Client: The target is ureidoglycolate hydrolase from a Chloroflexota bacterium.

Target sequence: MTPGSLPLEIITPEAFAPFGTVIDWGPELEASGRPFHILMRSEAPTGWRLAVLQVTSRVVERVEQHPDTEELFAPVRGASVILVAAPGEQPQGMRAFLLDRPVSVGRGVWHGNLALAKEATILIAENLEVAAERVDLDAPITAALG

Starting minibinder: MEIEFGPKIIIAALKEIARNLDDDGEEDLEIMRKLVKKFLRKVDDDPERAAYYERRYKKIRAEMKKVSLEEQVRRLMAFVDELEAKYLG

In silico complex, binder last:
């Protein structure tokens, strides 16, 4: 393994499992024979919110986590990367995934976003009231295209 | 720290960009061209095959400048599909 590089991964339920849930139709859901499945829910009494996130930067210097909400990242337009690290006091073992299908990022999971296209638009769903913890990365993560 | 693009992920990224190009997609088309070049540089298991596809790409680039943005994307993605089948299939 060469220090200073981070592989870009394809989202699969297995690869993403430490960070959250893939919100997509797959073989297990197909096999069930049912057309409706709840893959993300909130029990927060204060409600939830929908938002849009526009991503234009190819550099992430700071990541954040929310201890009190899952967060849907659903790609609407453009190509982007979602960066994730498992819960903890600091973001360790940061991984990068091409955000080509919706995912729900778990409570406490460190996350950030990078654009690969000129810009990317992402639909966000989460609890209405959220706390945020933010940490600067030891080294910025960049997507260099050439 | 730089993100590392493997051949499979380059193809996936190209498809994702192409899926939702808007009316002002010239910058995205340039990004797509850079990704194709990056792919070709990473798949070098046969020098003659690599040279063939480099020549094919050069010809495609020349022909693309004569057509609309939408047609340029279509032709570029057809080439991408061919590369995927040949190198990753």
């Amino acid at each position: 393994m060469t220090p200073g590089s981070l592989p870009l991964e394809i989202i699969t339920p297995e690869a993403f499992a430490p960070f959250g849930t893939v919100i997509d139709w797959g073989p297990e859901l197909e096999a069930s024979g049912r057309p409706f499945h709840i893959l993300m829910r909130s029990e927060a009494p204060t409600g939830w919110r929908l938002a849009v996130l526009q991503v234009t930067s190819r550099v992430v210097e700071r990541v954040e986590q929310h201890p009190d909400t899952e967060e849907l990242f659903a790609p609407v337009r453009g190509a982007s990367v979602i960066l994730v690290a498992a819960p903890g006091e600091q973001p360790q073992g940061m991984r990068a995934f091409l955000l080509d299908r919706p995912v729900s990022v778990g409570r406490g999971v460190w996350h950030g976003n990078l654009a690969l296209a000129k810009e990317a638009t992402i639909l966000i769903a989460e609890n209405l009231e959220v706390a945020a913890e933010r940490v600067d990365l030891d080294a910025p993560i960049t997507a260099a295209l050439g | 720290m730089e993100i590392e693009f493997g051949p499979k992920i380059i193809i996936a990224a190209l498809k994702e960009i192409a899926r939702n190009l808007d009316d002002d997609g010239e910058e995205d088309l340039e990004i797509m061209r850079k990704l194709v070049k990056k792919f070709l540089r990473k798949v070098d298991d046969d020098p003659e095959r690599a040279a063939y596809y480099e020549r094919r790409y050069k010809k495609i680039r020349a022909e693309m400048k004569k057509v609309s943005l939408e047609e340029q994307v279509r032709r570029l993605m057809a080439f991408v599909d061919e590369l995927e089948a040949k190198y990753l299939g």

Consultant: All structures and binding outcomes here are computer predictions, not measurements.

Client: Does the binder's E27D variant lose affinity for the target?

Consultant: No, predicted affinity is preserved. Glu27, in the binder's second helix, rests against the target's Lys118. The shorter aspartate keeps that contact and adds a salt bridge, but the charge pair brings no clear benefit. The starting design remains the parent, the best design so far, on which the next candidate is built.

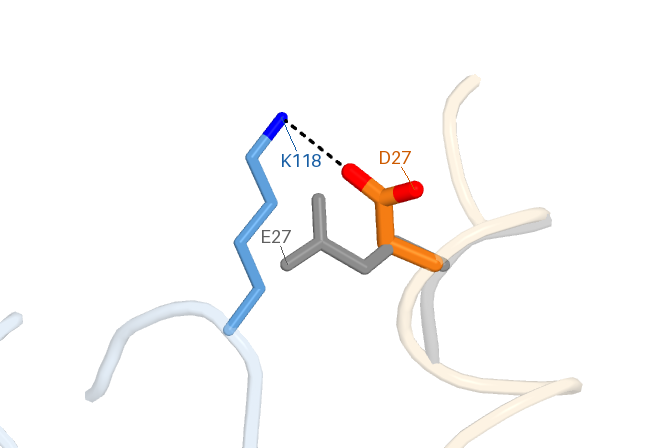
E27D beside the target's Lys118, with the old side chain in gray, the new one in orange and target residues in blue. These views use one predicted model apiece and draw its polar contacts as dashes; the text goes by what most predictions agree on, which may be fewer bonds.

Client: Could you say whether E27V is a favourable change for binding?

Consultant: Yes, it is predicted to be favourable. Valine still lies against the target's Lys118, whose long hydrocarbon stem can suit a nonpolar neighbour. The binder's Asp22 gains a salt bridge to that lysine, and its Asn20 now touches target Gly78 and hydrogen bonds to its backbone, although binder Ile17 leaves target Ala79. The gain may come from this wider adjustment. E27V is carried forward in the new parent.

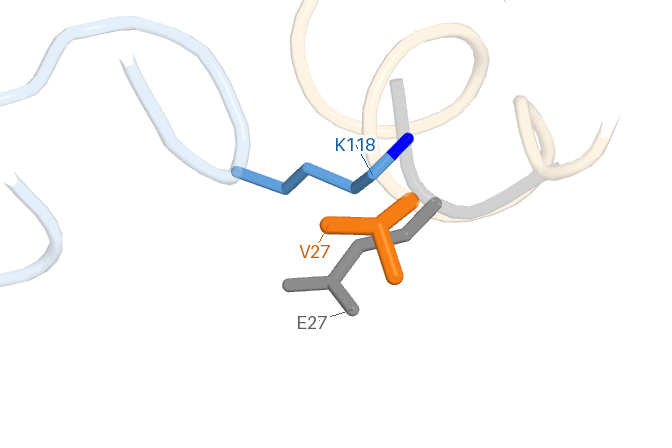
E27V with the target's Lys118.

Client: True or false: E2Q would boost the binder's affinity.

Consultant: False; modelled affinity stays level. Glu2, in the binder's strand, makes backbone hydrogen bonds with the target's Gly4 and Leu6, and glutamine keeps only the Leu6 pairing. Next door, binder Ile3 trades target Leu114 for Ala143. Position 2 works through its backbone, which may be why its charge matters little.

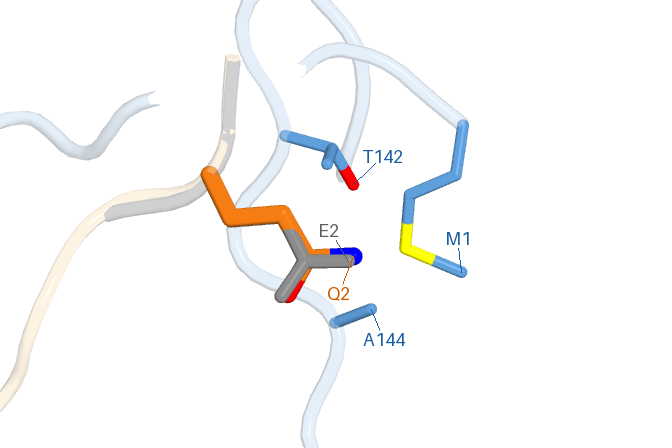
E2Q with the target's Met1, Thr142 and Ala144.

Client: I'm thinking about D28E. Is it worth it?

Consultant: Probably not; binding is predicted to fall. Asp28, in the binder's second helix, touches the target's Lys118, pairs with its charge and hydrogen bonds to its backbone. Glutamate keeps the hydrogen bond but loses the salt bridge and leans on target Ala117. The binder's Asp22 also loses its bridge to Lys118, and its Asn20 and Asp24 lose hydrogen bonds. The extra length seems to unsettle this cluster, despite a new bridge from Asp24 to the lysine.

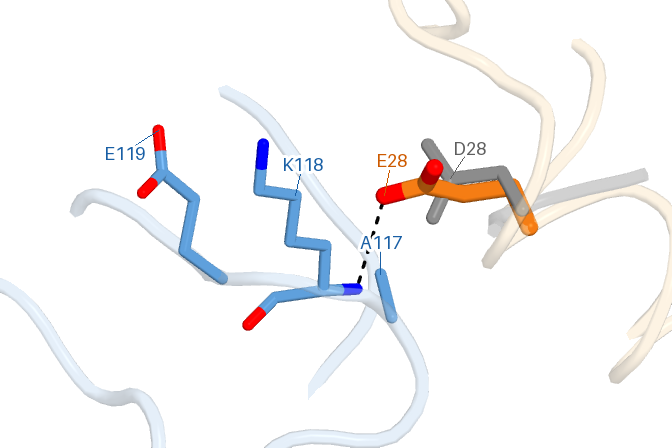
D28E with the target's Ala117, Lys118 and Glu119.

Client: Does the D28I candidate lose affinity?

Consultant: Yes, a loss is predicted. Isoleucine only grazes the target's Ala117, and its side chain can offer target Lys118 neither a hydrogen bond nor a charge. Together with D28E, this suggests that the position needs both an acidic group and aspartate's short reach. The parent keeps Asp28.

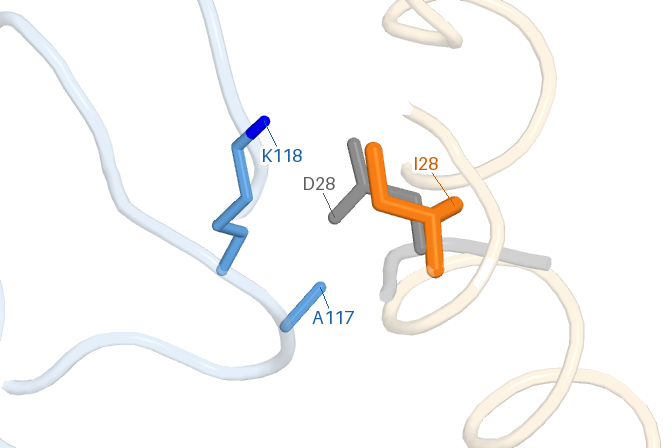
D28I with the target's Ala117 and Lys118.

Client: Is I3K a favourable substitution?

Consultant: No, it is predicted to be highly unfavourable. Ile3, on the binder's strand, nestles among the target's Leu8, Val81, Ala96, Leu114, Ile141 and Thr142, and pairs with the backbone of Thr142. Lysine holds no stable contact, the binder shifts position, and its Met1 loses backbone bonds to target Pro140 and Thr142. The likely cause is the cost of burying a charge in a hydrophobic pocket.

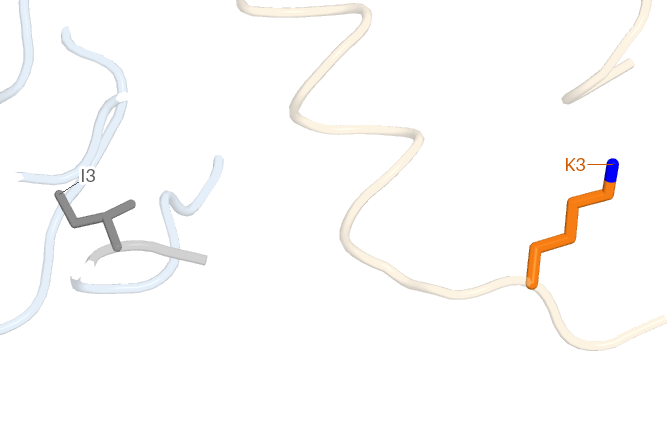
I3K, with the old binder laid onto the new pose and no target residue near enough to draw.

Client: True or false: I3S would raise affinity.

Consultant: False; computed affinity drops sharply. Serine also loses the pocket contacts, the binder again moves, and its Met1 gives up the same backbone bonds. New contacts, such as binder Phe5 against target Pro7, do not compensate. Since a small, neutral, polar residue also fares badly, the pocket appears to need hydrophobic bulk. Ile3 stays.

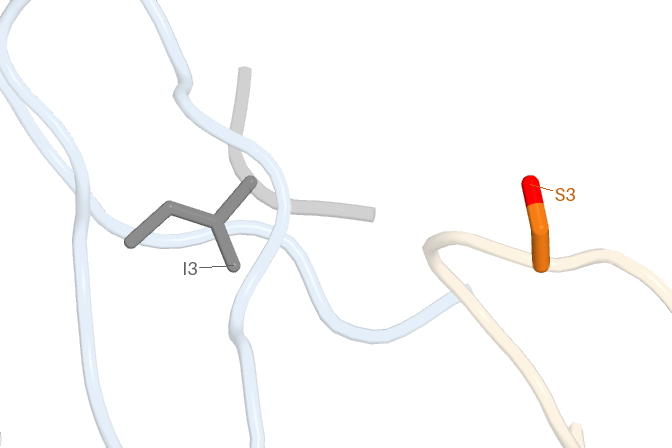
I3S, with the old binder overlaid on the new pose and no target residue within drawing range.

Client: What about D22E? Is that worth making?

Consultant: Not for binding; no change is expected. Asp22, in a binder loop, forms a salt bridge with the target's Lys118 but sits near the like charge of target Glu119. Glutamate instead lies against target Arg77 and bridges to it, while the binder's Asp24 and Asp28 each lose a contact with Lys118. It looks like an even trade.

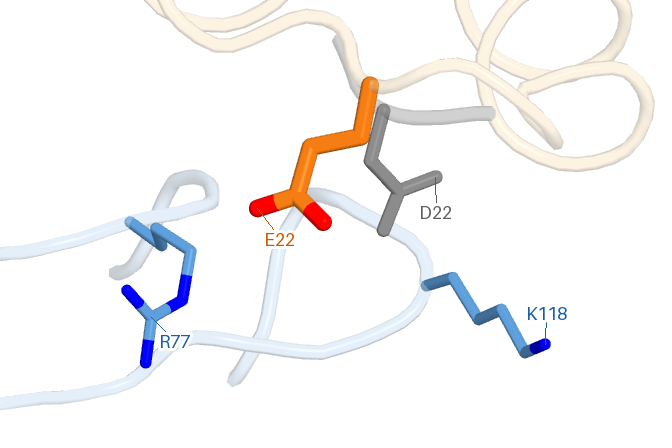
D22E with the target's Arg77 and Lys118.

Client: Does V67I cost any affinity?

Consultant: No, affinity is expected to hold. Position 67 is in a binder loop, where neither valine nor isoleucine keeps in touch with the target, so the added carbon presumably has nothing to contribute.

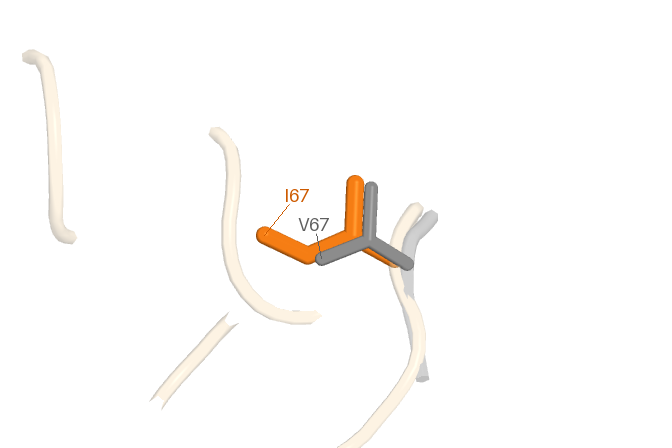
V67I, with no target residue close enough to show.

Client: Would E2D be favourable for binding?

Consultant: It is predicted to be neutral. Like glutamine, aspartate retains the backbone pairing with the target's Leu6 and drops the one with Gly4, while binder Ile3 picks up target Ala143. This again suggests that the strand tolerates different side chains at position 2.

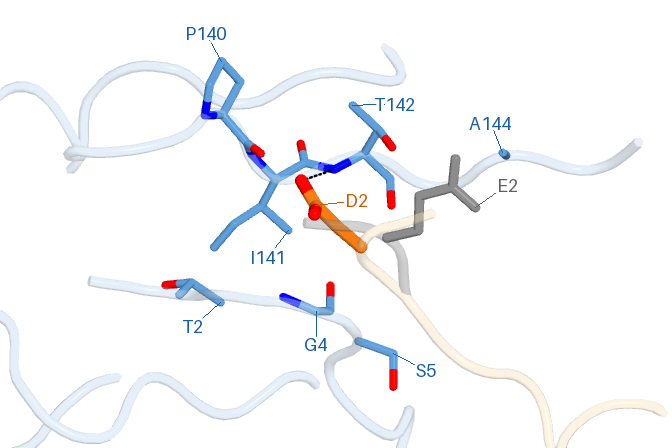
E2D with target residues including Gly4, Ser5, Pro140 and Thr142.

Client: True or false: L35Y would improve affinity.

Consultant: False; predicted affinity goes down. Leu35, in the binder's second helix, sits against the target's Leu145, and so does tyrosine. However, binder Phe5 loses its own contact with Leu145, and binder Ile9 and Asp28 no longer press against target Leu98 and Lys118, respectively. The larger ring may disturb the fit of other side chains, and the parent keeps leucine.

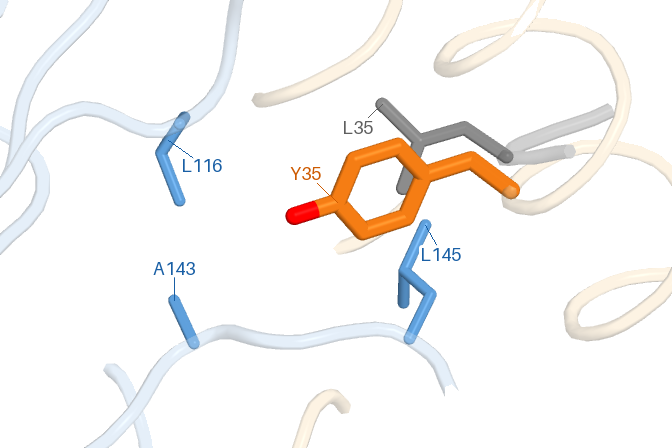
L35Y with the target's Leu116, Ala143 and Leu145.

Client: I'm considering G25Y. Is it worthwhile?

Consultant: Probably not; weaker binding is expected. Gly25, early in the binder's second helix, just brushes the target's Lys118, whereas tyrosine finds no lasting partner. That lysine also loses its salt bridge with binder Asp22, its backbone hydrogen bond from Asp24 and its packing with Asp28. A bulky residue may keep this turn of the binder from fitting around it.

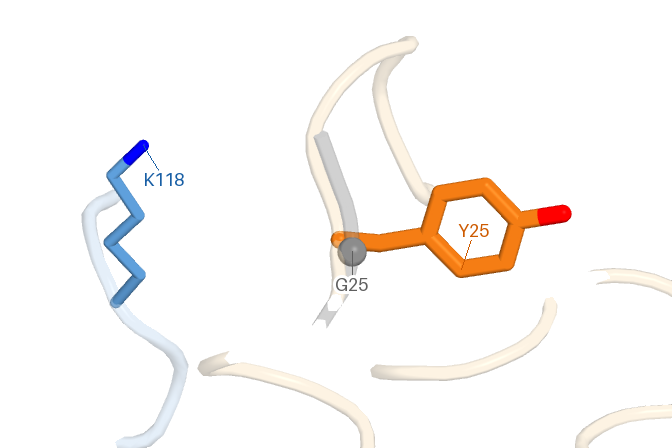
G25Y with the target's Lys118.

Client: Does the M1S candidate lose affinity?

Consultant: No, computed affinity is maintained. The binder's N-terminal Met1 touches the target's Ser5 and Leu6 and makes backbone hydrogen bonds with Pro140 and Thr142. Serine gives up the packing but keeps those bonds, so the methionine side chain seems dispensable.

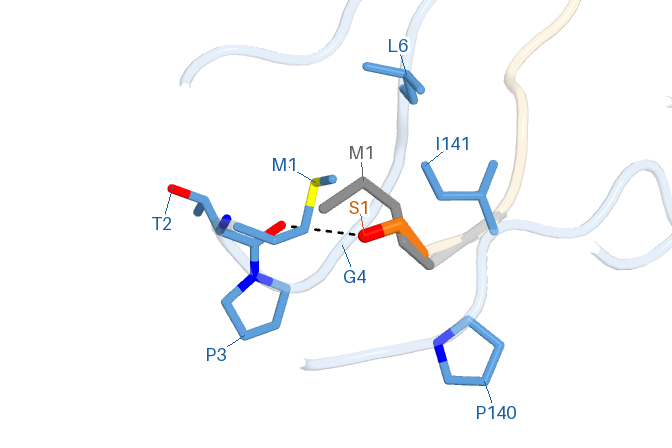
M1S with target residues including Gly4, Leu6, Pro140 and Ile141.

Client: Could you say whether M1T is favourable?

Consultant: It is neither favourable nor harmful in the predictions. Threonine keeps the same backbone bonds and rests on the target's Gly4, Ser5 and Ile141, where methionine meets Ser5 and Leu6. With these different side chains faring alike, the backbone probably matters most. The parent still carries only E27V.

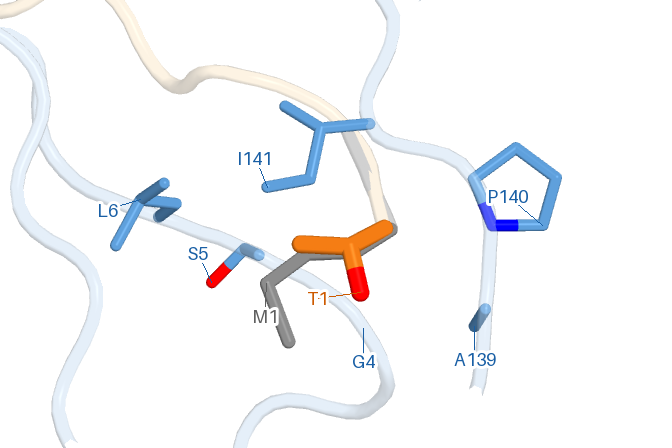
M1T with target residues including Gly4, Ser5, Pro140 and Ile141.

Client: True or false: E16L would boost affinity.

Consultant: True, modelled affinity goes up. Glu16, in the binder's first helix, lies against the target's Ala79 and Asp100. Leucine keeps both contacts and also reaches target Leu98. It adds hydrophobic packing and removes a negative charge beside Asp100, and either could explain the gain. E16L joins E27V in the parent.

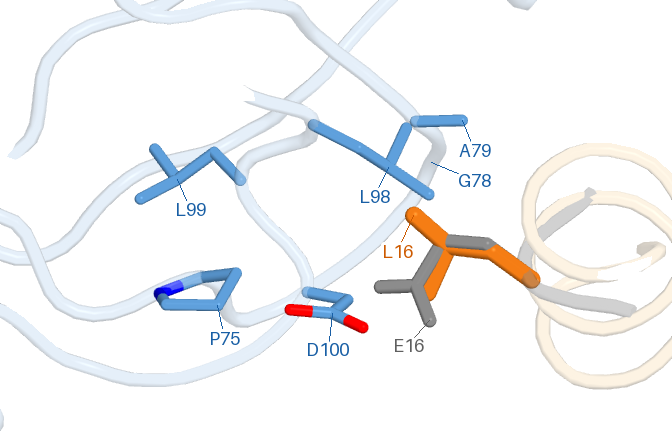
E16L with target residues including Ala79, Leu98 and Asp100.

Client: Is K37R worth a try?

Consultant: Not for binding; no change is predicted. Lys37 is in the binder's second helix and has no persistent contact with the target. Arginine keeps the positive charge and makes none either, so the parent is unchanged.

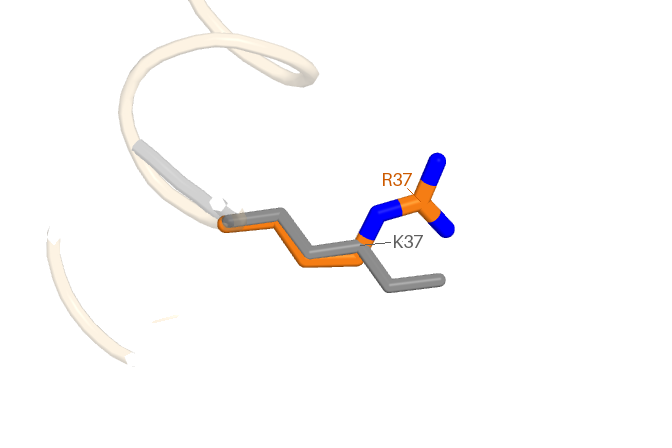
K37R, with no target residue near enough to appear.

Client: Which design comes out best overall?

Consultant: E16L+E27V, which is predicted to bind far better than the starting design and has a confidently modelled interface.

Its sequence: MEIEFGPKIIIAALKLIARNLDDDGEVDLEIMRKLVKKFLRKVDDDPERAAYYERRYKKIRAEMKKVSLEEQVRRLMAFVDELEAKYLG

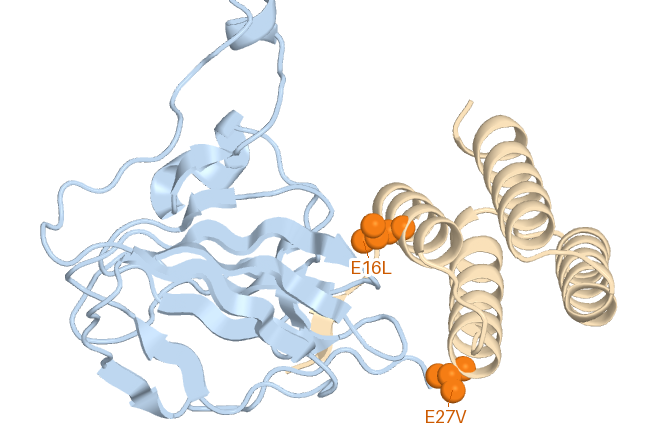
The whole final complex, with the target in pale blue, the binder in pale orange and the E16L+E27V side chains as orange spheres.

Client: So what does this target want from a binder?

Consultant: The predictions favour an N-terminal segment whose backbone pairs with the target's Gly4, Leu6, Leu8, Pro140 and Thr142. Binder positions 1 and 2 accept the alternatives tried, but position 3 appears to need a hydrophobic side chain such as isoleucine for the pocket around target Leu8, Val81, Ala96 and Leu114. Lysine or serine there gives the largest predicted losses.

They also favour nonpolar packing beyond the strand: the binder's Phe5 and Ile31 on target Leu145, its Ile9 and Leu16 on target Leu98, and its Val27 on target Lys118. Around that lysine, they prefer an acidic cluster at binder positions 22, 24 and 28, with aspartate specifically at 28, while binder Asn20 bonds to the backbone of target Gly78.

They argue against lengthening the binder's Asp28 or making it hydrophobic, and against tyrosine's bulk at 25 or 35. Conservative substitutions outside the interface, at 37 and 67, offer no expected gain, and an added salt bridge does not guarantee one.